# Designing a minibinder against a tRNA deaminase

The target is tRNA(adenine(34)) deaminase from Spiroplasma clarkii.

Target sequence: MNSEILQKIILEIKKCNKSKDVPVAAILVDKNNKIVAVGKNNRERKKCILGHAEIKVINKIFKKTKSKNLAEYKMYVSLKPCLLCIAAIEQSHITEVHYFLENIKCDYWRFKTKINFFKETDGTGILEKELKLFFKNLRNKM

Starting binder: HPYSYSEFMREMLIRAVQRMFENGIISERQMIQAIIQINRAFDSGYYEDDDEVLDNILDRLDEFADENFDYYNQ

Predicted starting complex, target first:
């Protein structure tokens, strides 16, 4: 159980609300489950379910290590990655991705990948609440 | 053997776009246009620390995905 990872993701998605970005965050951990990089969606978007936090965190770890091969890391992300992000993660050689929220808008059957996805439980309910609130507000803007 | 930051990101994004085409997510024309935009952005010499360039590329790629995915019919 690693509630530290969940709490860090919660902290980062709350920053997205301040900037009015889709509340998605991603974390890379090493073999010892130590957090080594954090990324979040940080562009103002009016209507977008697709987060780029996954690509941002890959970028951050590459800047640190100068290695294109990130196979030793595991990814934790608040929302199951979109197809663009899955394709990008493949290029980093990360094969283990943990996610908290299902992404019902993606047709995952259309995309065959070697990435192994693991569903995690958010016992607080905060991740789902923040995402639903964002899209409720987006729909209300007409 | 170190990859420059810009070369890693360019290759990653181009291959991601190619993977989307291979899986029928985007058209060949969309793939070609995305690759042109990716190369143009990185050829400008704006390589190593501009989150804004990366964000702009990702926004354009999201626009292509949105064209092939209808969020409003659900």
């Amino acid at each position: 159980m690693n509630s530290e990872i969940l709490q860090k993701i919660i902290l980062e998605i709350k920053k997205c609300n301040k900037s009015k970005d889709v509340p998605v965050a991603a974390i890379l951990v090493d073999k010892n489950n130590k957090i080594v990089a954090v990324g979040k969606n940080n562009r103002e978007r009016k209507k977008c379910i697709l987060g780029h936090a996954e690509i941002k965190v890959i970028n951050k770890i590459f800047k640190k290590t100068k290695s294109k091969n990130l196979a030793e890391y595991k990814m934790y992300v608040s929302l199951k990655p979109c197809l663009l992000c899955i394709a990008a993660i493949e290029q980093s050689h990360i094969t283990e991705v943990h996610y908290f929220l299902e992404n019902i808008k993606c047709d995952y059957w259309r995309f065959k990948t070697k990435i192994n996805f693991f569903k995690e439980t958010d016992g607080t309910g905060i991740l789902e609440k923040e995402l639903k609130l964002f899209f409720k507000n987006l729909r209300n803007k007409m | 053997h170190p990859y420059s930051y810009s070369e890693f990101m360019r290759e990653m994004l181009i291959r991601a776009v190619q993977r989307m085409f291979e899986n029928g997510i985007i058209s060949e024309r969309q793939m070609i246009q995305a690759i042109i935009q990716i190369n143009r952005a990185f050829d400008s010499g704006y390589y190593e620390d501009d989150d804004e360039v990366l964000d702009n590329i990702l926004d354009r790629l999201d626009e292509f995905a949105d064209e092939n995915f209808d969020y409003y019919n659900q």

All structures and outcomes here are computed predictions, not measurements, and real binding may differ.

## Trial 1

We swap Y3F, R19K and L58V into the starting binder, our first parent (the best design so far). Binder Y3 hydrogen-bonds to target K68, and L58 rests against target H52. R19, on helix 1, forms a salt bridge with target E90 and contacts F111 and the K112 backbone.

The variant is predicted to engage the target less strongly than the parent, which we keep. It cannot be placed reliably. Lysine preserves the charge but may not reproduce arginine's reach and hydrogen bonding, though either other swap could be responsible.

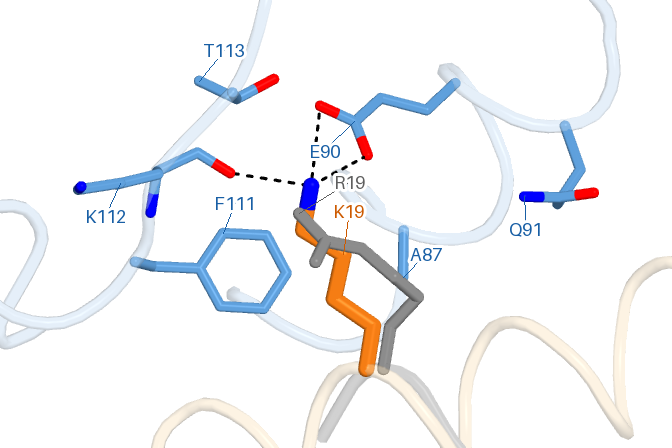
R19K near target E90, F111 and K112, with the old side chain gray, the new one orange and target residues blue. Here and below, any dashes link polar atoms that lie close in one sampled model; the discussion ignores those that don't recur across predictions.

## Trial 2

M9I and A16E both alter helix 1, where M9 touches target N59 and A16 sits against target A87 and A88.

The prediction: likely a far poorer binder than the parent, so we drop both. No trustworthy complex emerges. Plausibly, glutamate forces bulk and charge into a tight, nonpolar contact between helices.

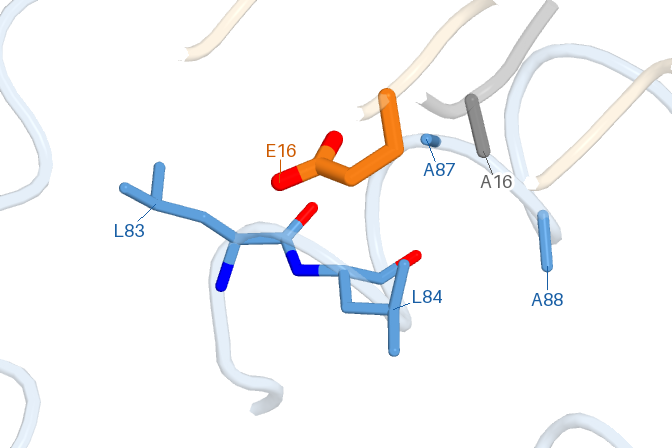
A16E beside target L84, A87 and A88.

## Trial 3

A16M replaces the alanine facing target A87 and A88, while F69L changes a loop residue lying against target K105.

In a word, the prediction is worse, and the parent stays. The binding position is uncertain. Methionine is nonpolar, so size itself may matter at position 16, although F69L clouds that inference.

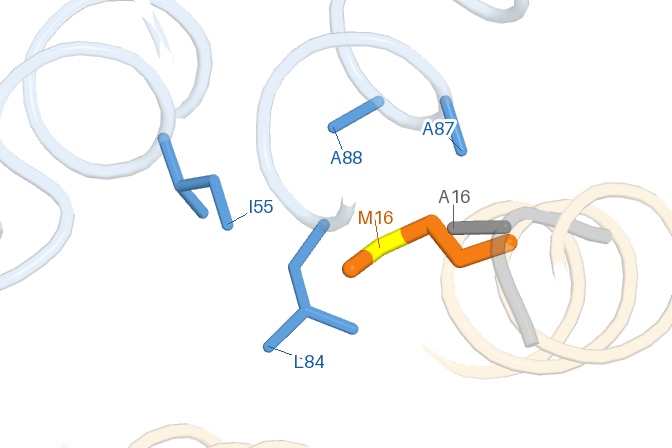
A16M among target I55, L84, A87 and A88.

## Trial 4

Here we make F8W, E52Q and Q74E. Binder F8 nestles against target I58, F62 and K68, whereas E52 and Q74 only graze the target.

This variant is expected to bind about as strongly as the parent, which stays. The binder shifts, and W8 keeps target F62 and K68 but loses I58. A new salt bridge from binder D51 to target K63 may help offset lost contacts.

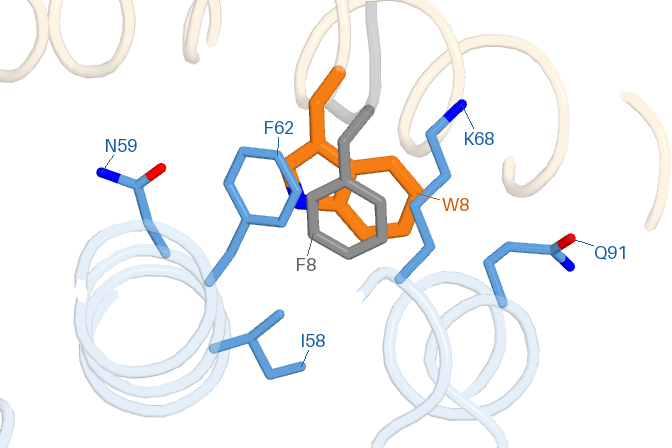
F8W near target I58, F62 and K68.

## Trial 5

P2D, E67F and F69Y all fall in loops. Binder P2 and E67 have no lasting partners, and F69 leans on target K105.

The forecast: likely a better binder than the parent, and we carry all three forward. F67 now meets target L84, Y69 brushes target K47 and C48, and D2 stays free. Covering a leucine with an aromatic ring may explain the gain, despite a lost salt bridge between binder D62 and target R45, but no swap is tested alone.

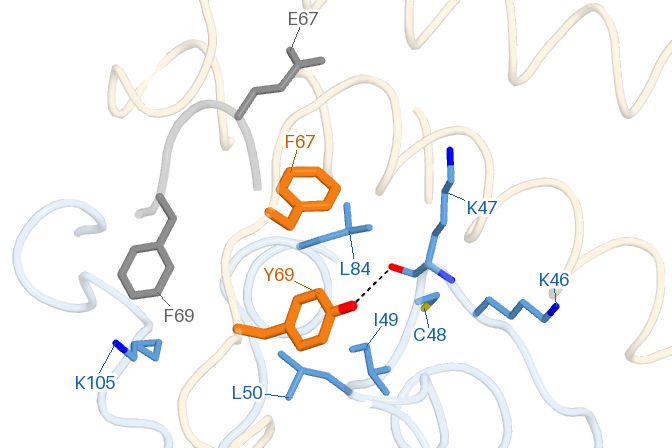
F69Y and E67F near target K47, C48, L84 and K105, with the old binder overlaid on the new pose.

## Trial 6

Next come E11D, F67W and N68S. Binder E11 pairs with target K68, F67 touches target L84, and N68 skims target K105 and C106.

The computed result, in a word, is neutral, so the parent stays. None of the new residues holds a contact, suggesting that the E11 salt bridge and even the F67 contact are dispensable.

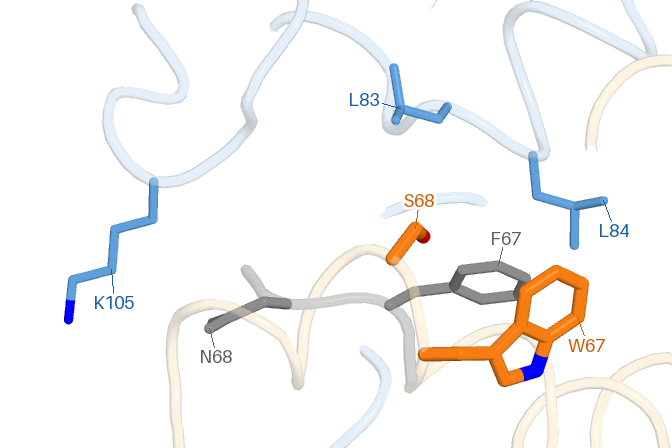
F67W and N68S near target L83, L84 and K105.

## Trial 7

The swaps are I57V, Y71E and Y72E. Binder I57 and Y71 make little or no target contact, but Y72 lies against target L79, L101, L131, K132 and F135 and hydrogen-bonds to the E102 backbone.

Modelled binding is about as strong as for the parent, which we retain. All three new residues lack stable contacts. Apparently the tail's position contributes little, or a new salt bridge from binder D51 to target K63 compensates.

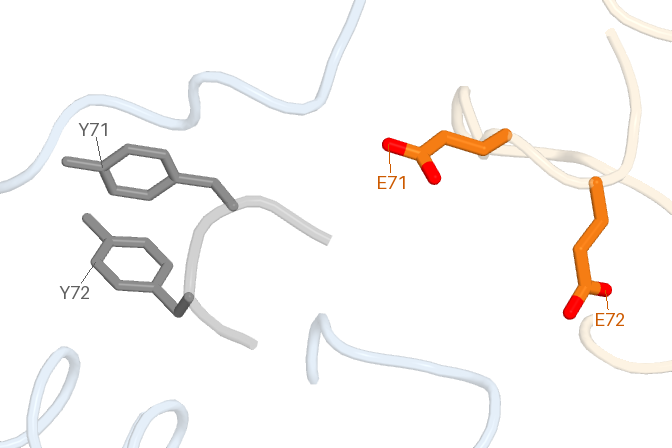
Y72E and Y71E, with the old binder overlaid on the new pose and no target residue near enough to draw.

## Trial 8

We try R19Y, E52L and F67L. Binder R19 bridges to target E90, E52 has no regular partner, and F67 touches target L84.

The prediction: likely a much poorer binder than the parent, so we discard it. Y19 lies against target A87, E90 and F111 but cannot pair charges, and binder N23 loses its hydrogen bond to target K112. L67 loses contact too, but trial 6 tolerates such a loss, making position 19 the main suspect.

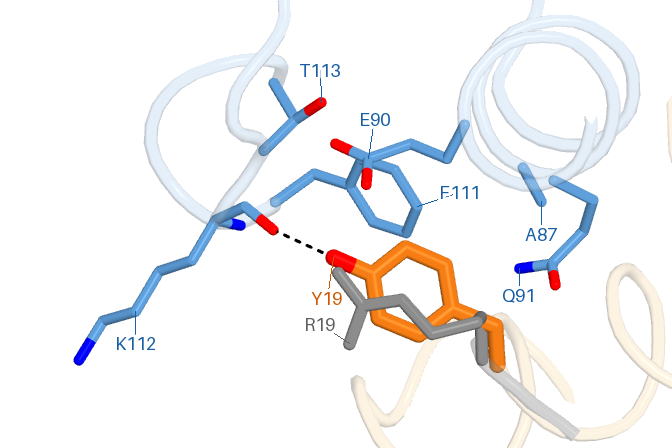
R19Y beside target A87, E90, F111 and K112.

## Trial 9

Now A16E comes with Y69F and Y71L. Binder A16 faces target A87 and A88, while both loop tyrosines touch the target only lightly.

Summed up briefly, the prediction is far worse, and the parent stands. No reliable complex forms in the model. Seeing this twice with different companion swaps strengthens the case against glutamate at position 16.

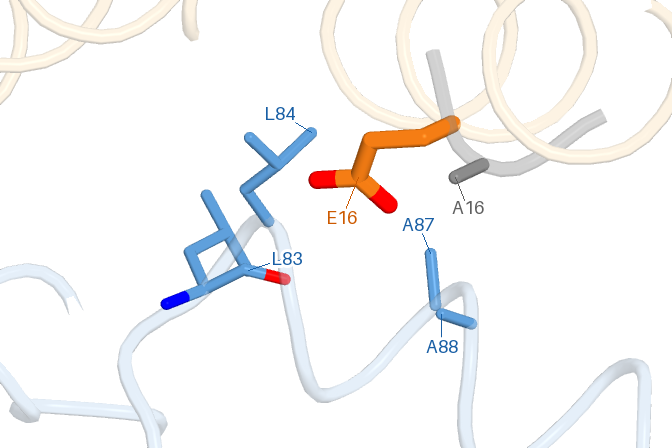
A16E near target L83, L84, A87 and A88.

## Trial 10

Consider M12L and D59N. Binder M12 contacts target A88 and Q91, and D59, on helix 3, forms a salt bridge with target R45.

This variant is predicted to engage the target more strongly than the parent, and replaces it. L12 keeps the same partners, while binder N59 only grazes target R45 and I49. Less flexible leucine may fit at a lower entropic cost, but the contacts do not settle which swap helps.

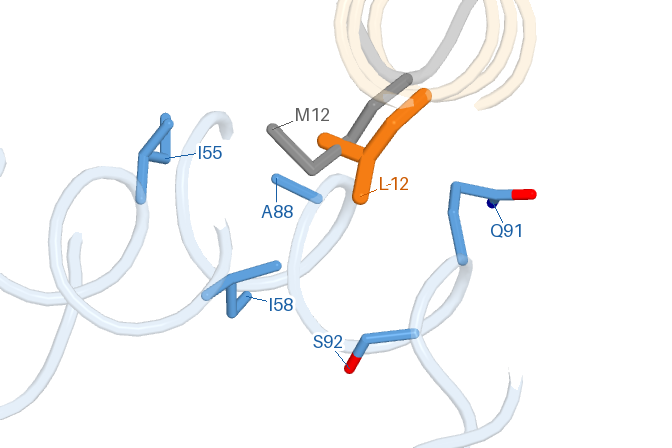
M12L among target I58, A88, Q91 and S92.

## Trial 11

We make R19I, Y47D and Y72I. Binder R19 still contacts target E90, F111 and K112, and neither tyrosine holds a target contact in this parent.

The forecast: likely a far weaker binder than the parent, which stays. I19 touches target A87 and F111, but the bridge to E90 is gone, as are the hydrogen bonds from binder positions 19 and 23 to target K112. As in trial 8, nonpolar contact seems a poor substitute for this polar network.

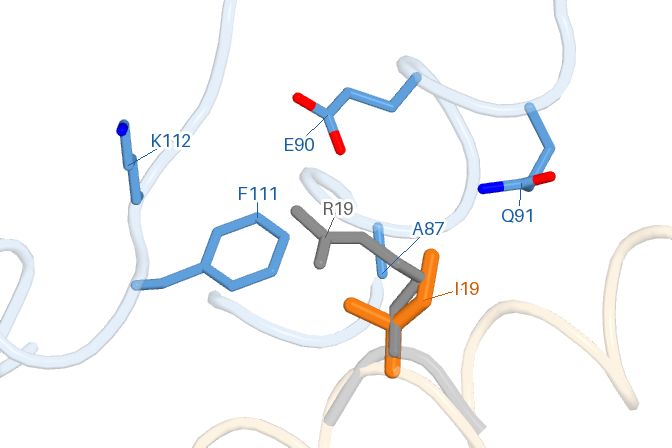
R19I near target A87, E90 and F111.

## Trial 12

Y5A, F8L and N23W span helix 1. Binder Y5 currently has no stable partner, F8 meets target I58, F62 and K68, and N23 contacts target F111 and the K112 backbone.

In a word, the prediction is better, and this becomes the parent. The binder shifts, setting A5 against target F62 and K63, and L8 against target F62 and K66 through K68. W23 keeps its predecessor's contacts and adds target I86 and A87, while binder M9 gains target I55, I58 and F62. Broader nonpolar packing along the helix probably helps, though the credit cannot be divided.

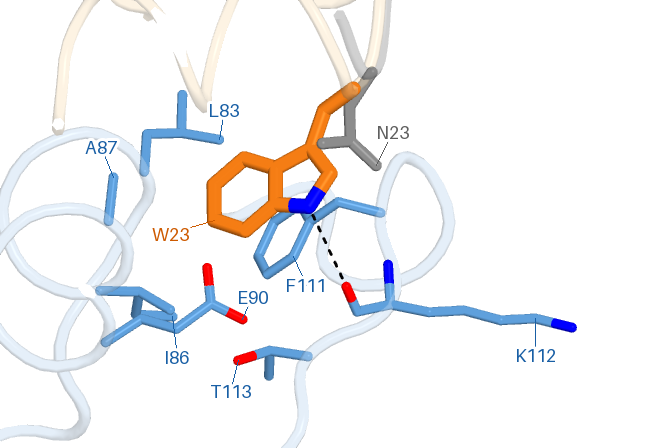
N23W beside target I86, A87, F111 and K112.

## Trial 13

The swaps are L13K, D62W and Y72F. Binder L13 touches target I55, D62 hydrogen-bonds to target H52, and Y72 rests on target L50.

The variant is expected to bind much less strongly than the parent, so we drop it. The binder moves: K13 holds no contact, W62 merely brushes target L83, and F72 relocates to target F135. Putting charge at a nonpolar contact and bulk at a polar one could each be costly.

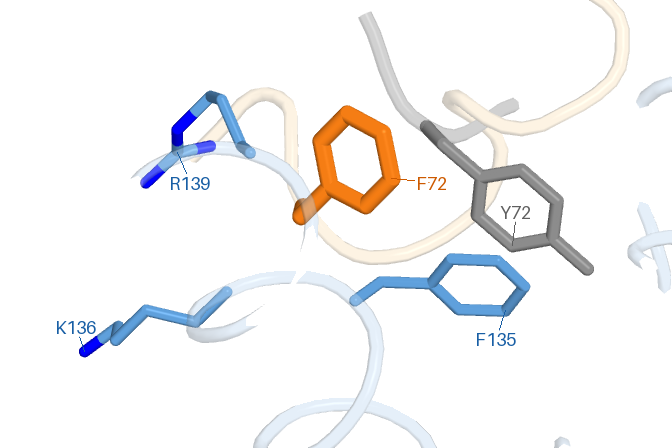
Y72F near target F135, K136 and R139, with the old binder overlaid on the new pose.

## Trial 14

We pair M9L with A16W. Binder M9 now contacts target I55, I58, N59 and F62, and A16 still faces target A87 and A88.

The prediction: likely a far poorer binder than the parent, which we keep. No dependable placement is found. Tryptophan probably cannot fit between the helices, consistent with the glutamate and methionine results, though losing M9 may also hurt.

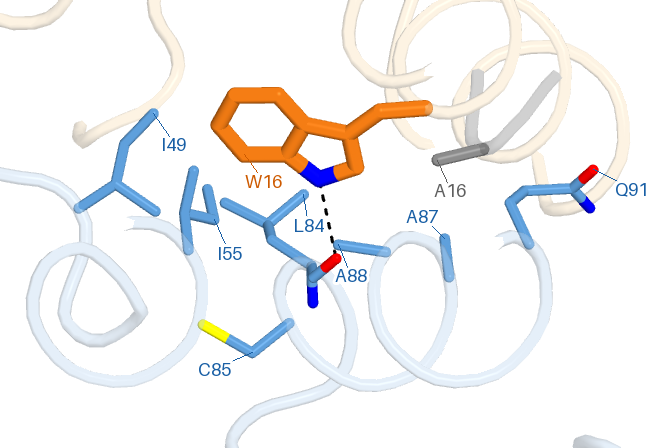
A16W among target I55, L84, A87 and A88.

## Trial 15

Next are R15L, E63Y and F67P. Binder R15 lies against target Q91, while E63 and F67 have no lasting contacts in this parent.

One word covers the prediction: neutral. The parent stays. L15 still touches target Q91, and Y63 and P67 remain free. Position 15 seems to need no charge to make its contact.

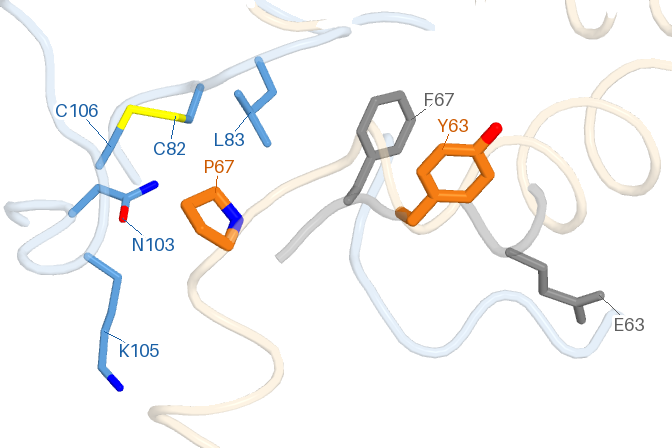
F67P and E63Y near target L83, K105 and C106, with the old binder overlaid on the new pose.

## Trial 16

We try A5L and D51E. Binder A5 touches target F62 and K63, and D51 forms a salt bridge with that same lysine.

The variant is predicted to engage the target about as strongly as the parent, and is not kept. L5 retains both partners, and E51 hydrogen-bonds to target N42. Binder D49 takes over the bridge to target K63, which may cushion the change.

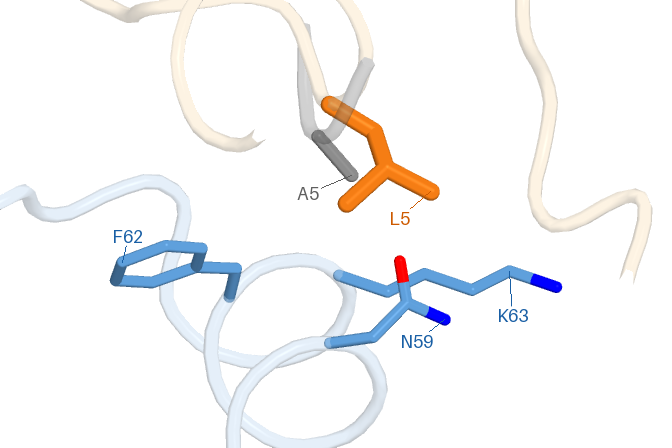
A5L beside target N59, F62 and K63.

## Trial 17

I25A and Y71E alter two loop residues. Binder I25 contacts target L83 and F111, and Y71 leans on target K105.

The forecast: likely on par with the parent, which stays. A25 only skims its partners and E71 loses contact. Binder W23 gains target L83 and T113, perhaps covering for the smaller side chain.

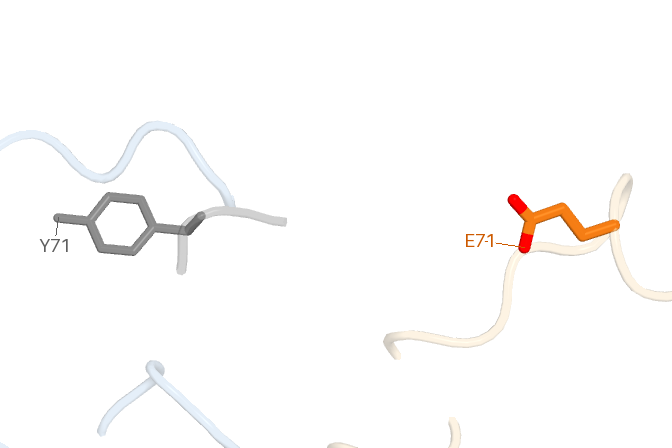
Y71E, with the old binder overlaid on the new pose and no target residue within drawing range.

## What the predictions favor

The best design comes from trial 12. It carries P2D, Y5A, F8L, M12L, N23W, D59N, E67F and F69Y, and is predicted to bind far better than the start, with a confidently modelled interface.

Final binder: HDYSASELMRELLIRAVQRMFEWGIISERQMIQAIIQINRAFDSGYYEDDDEVLDNILNRLDEFADFNYDYYNQ

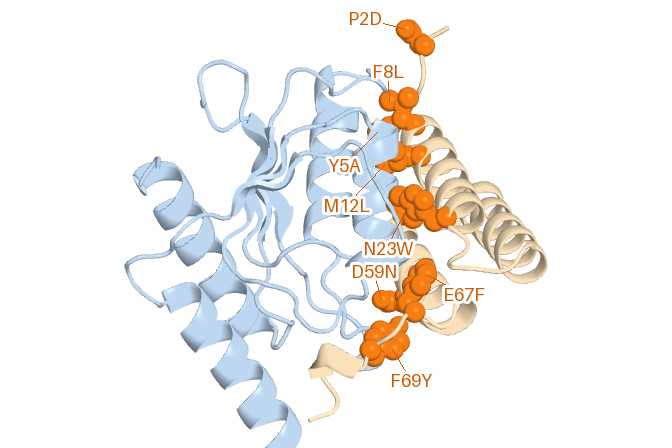
The final complex, with the target pale blue, the binder pale orange and side chains that differ from the start as orange spheres.

The predictions favor a largely nonpolar face on binder helix 1. L8, M9, L12 and L13 cover the target surface around I55, I58, F62 and A88, while M20 and W23 cover target L83, L84, I86 and F111. Helix 3 adds support, with L58 and D62 meeting target H52. Binder positions 5, 11, 15 and 25 and the tail appear more forgiving.

The clearest preferences, though inferred from combined swaps, are a small alanine at binder position 16, against target A87 and A88, and an arginine at binder position 19, paired with target E90. Avoid bulk or charge at 16 and replacing R19, even with lysine. On thinner evidence, also avoid branched side chains at 9, charge at 13 and a large aromatic at 62.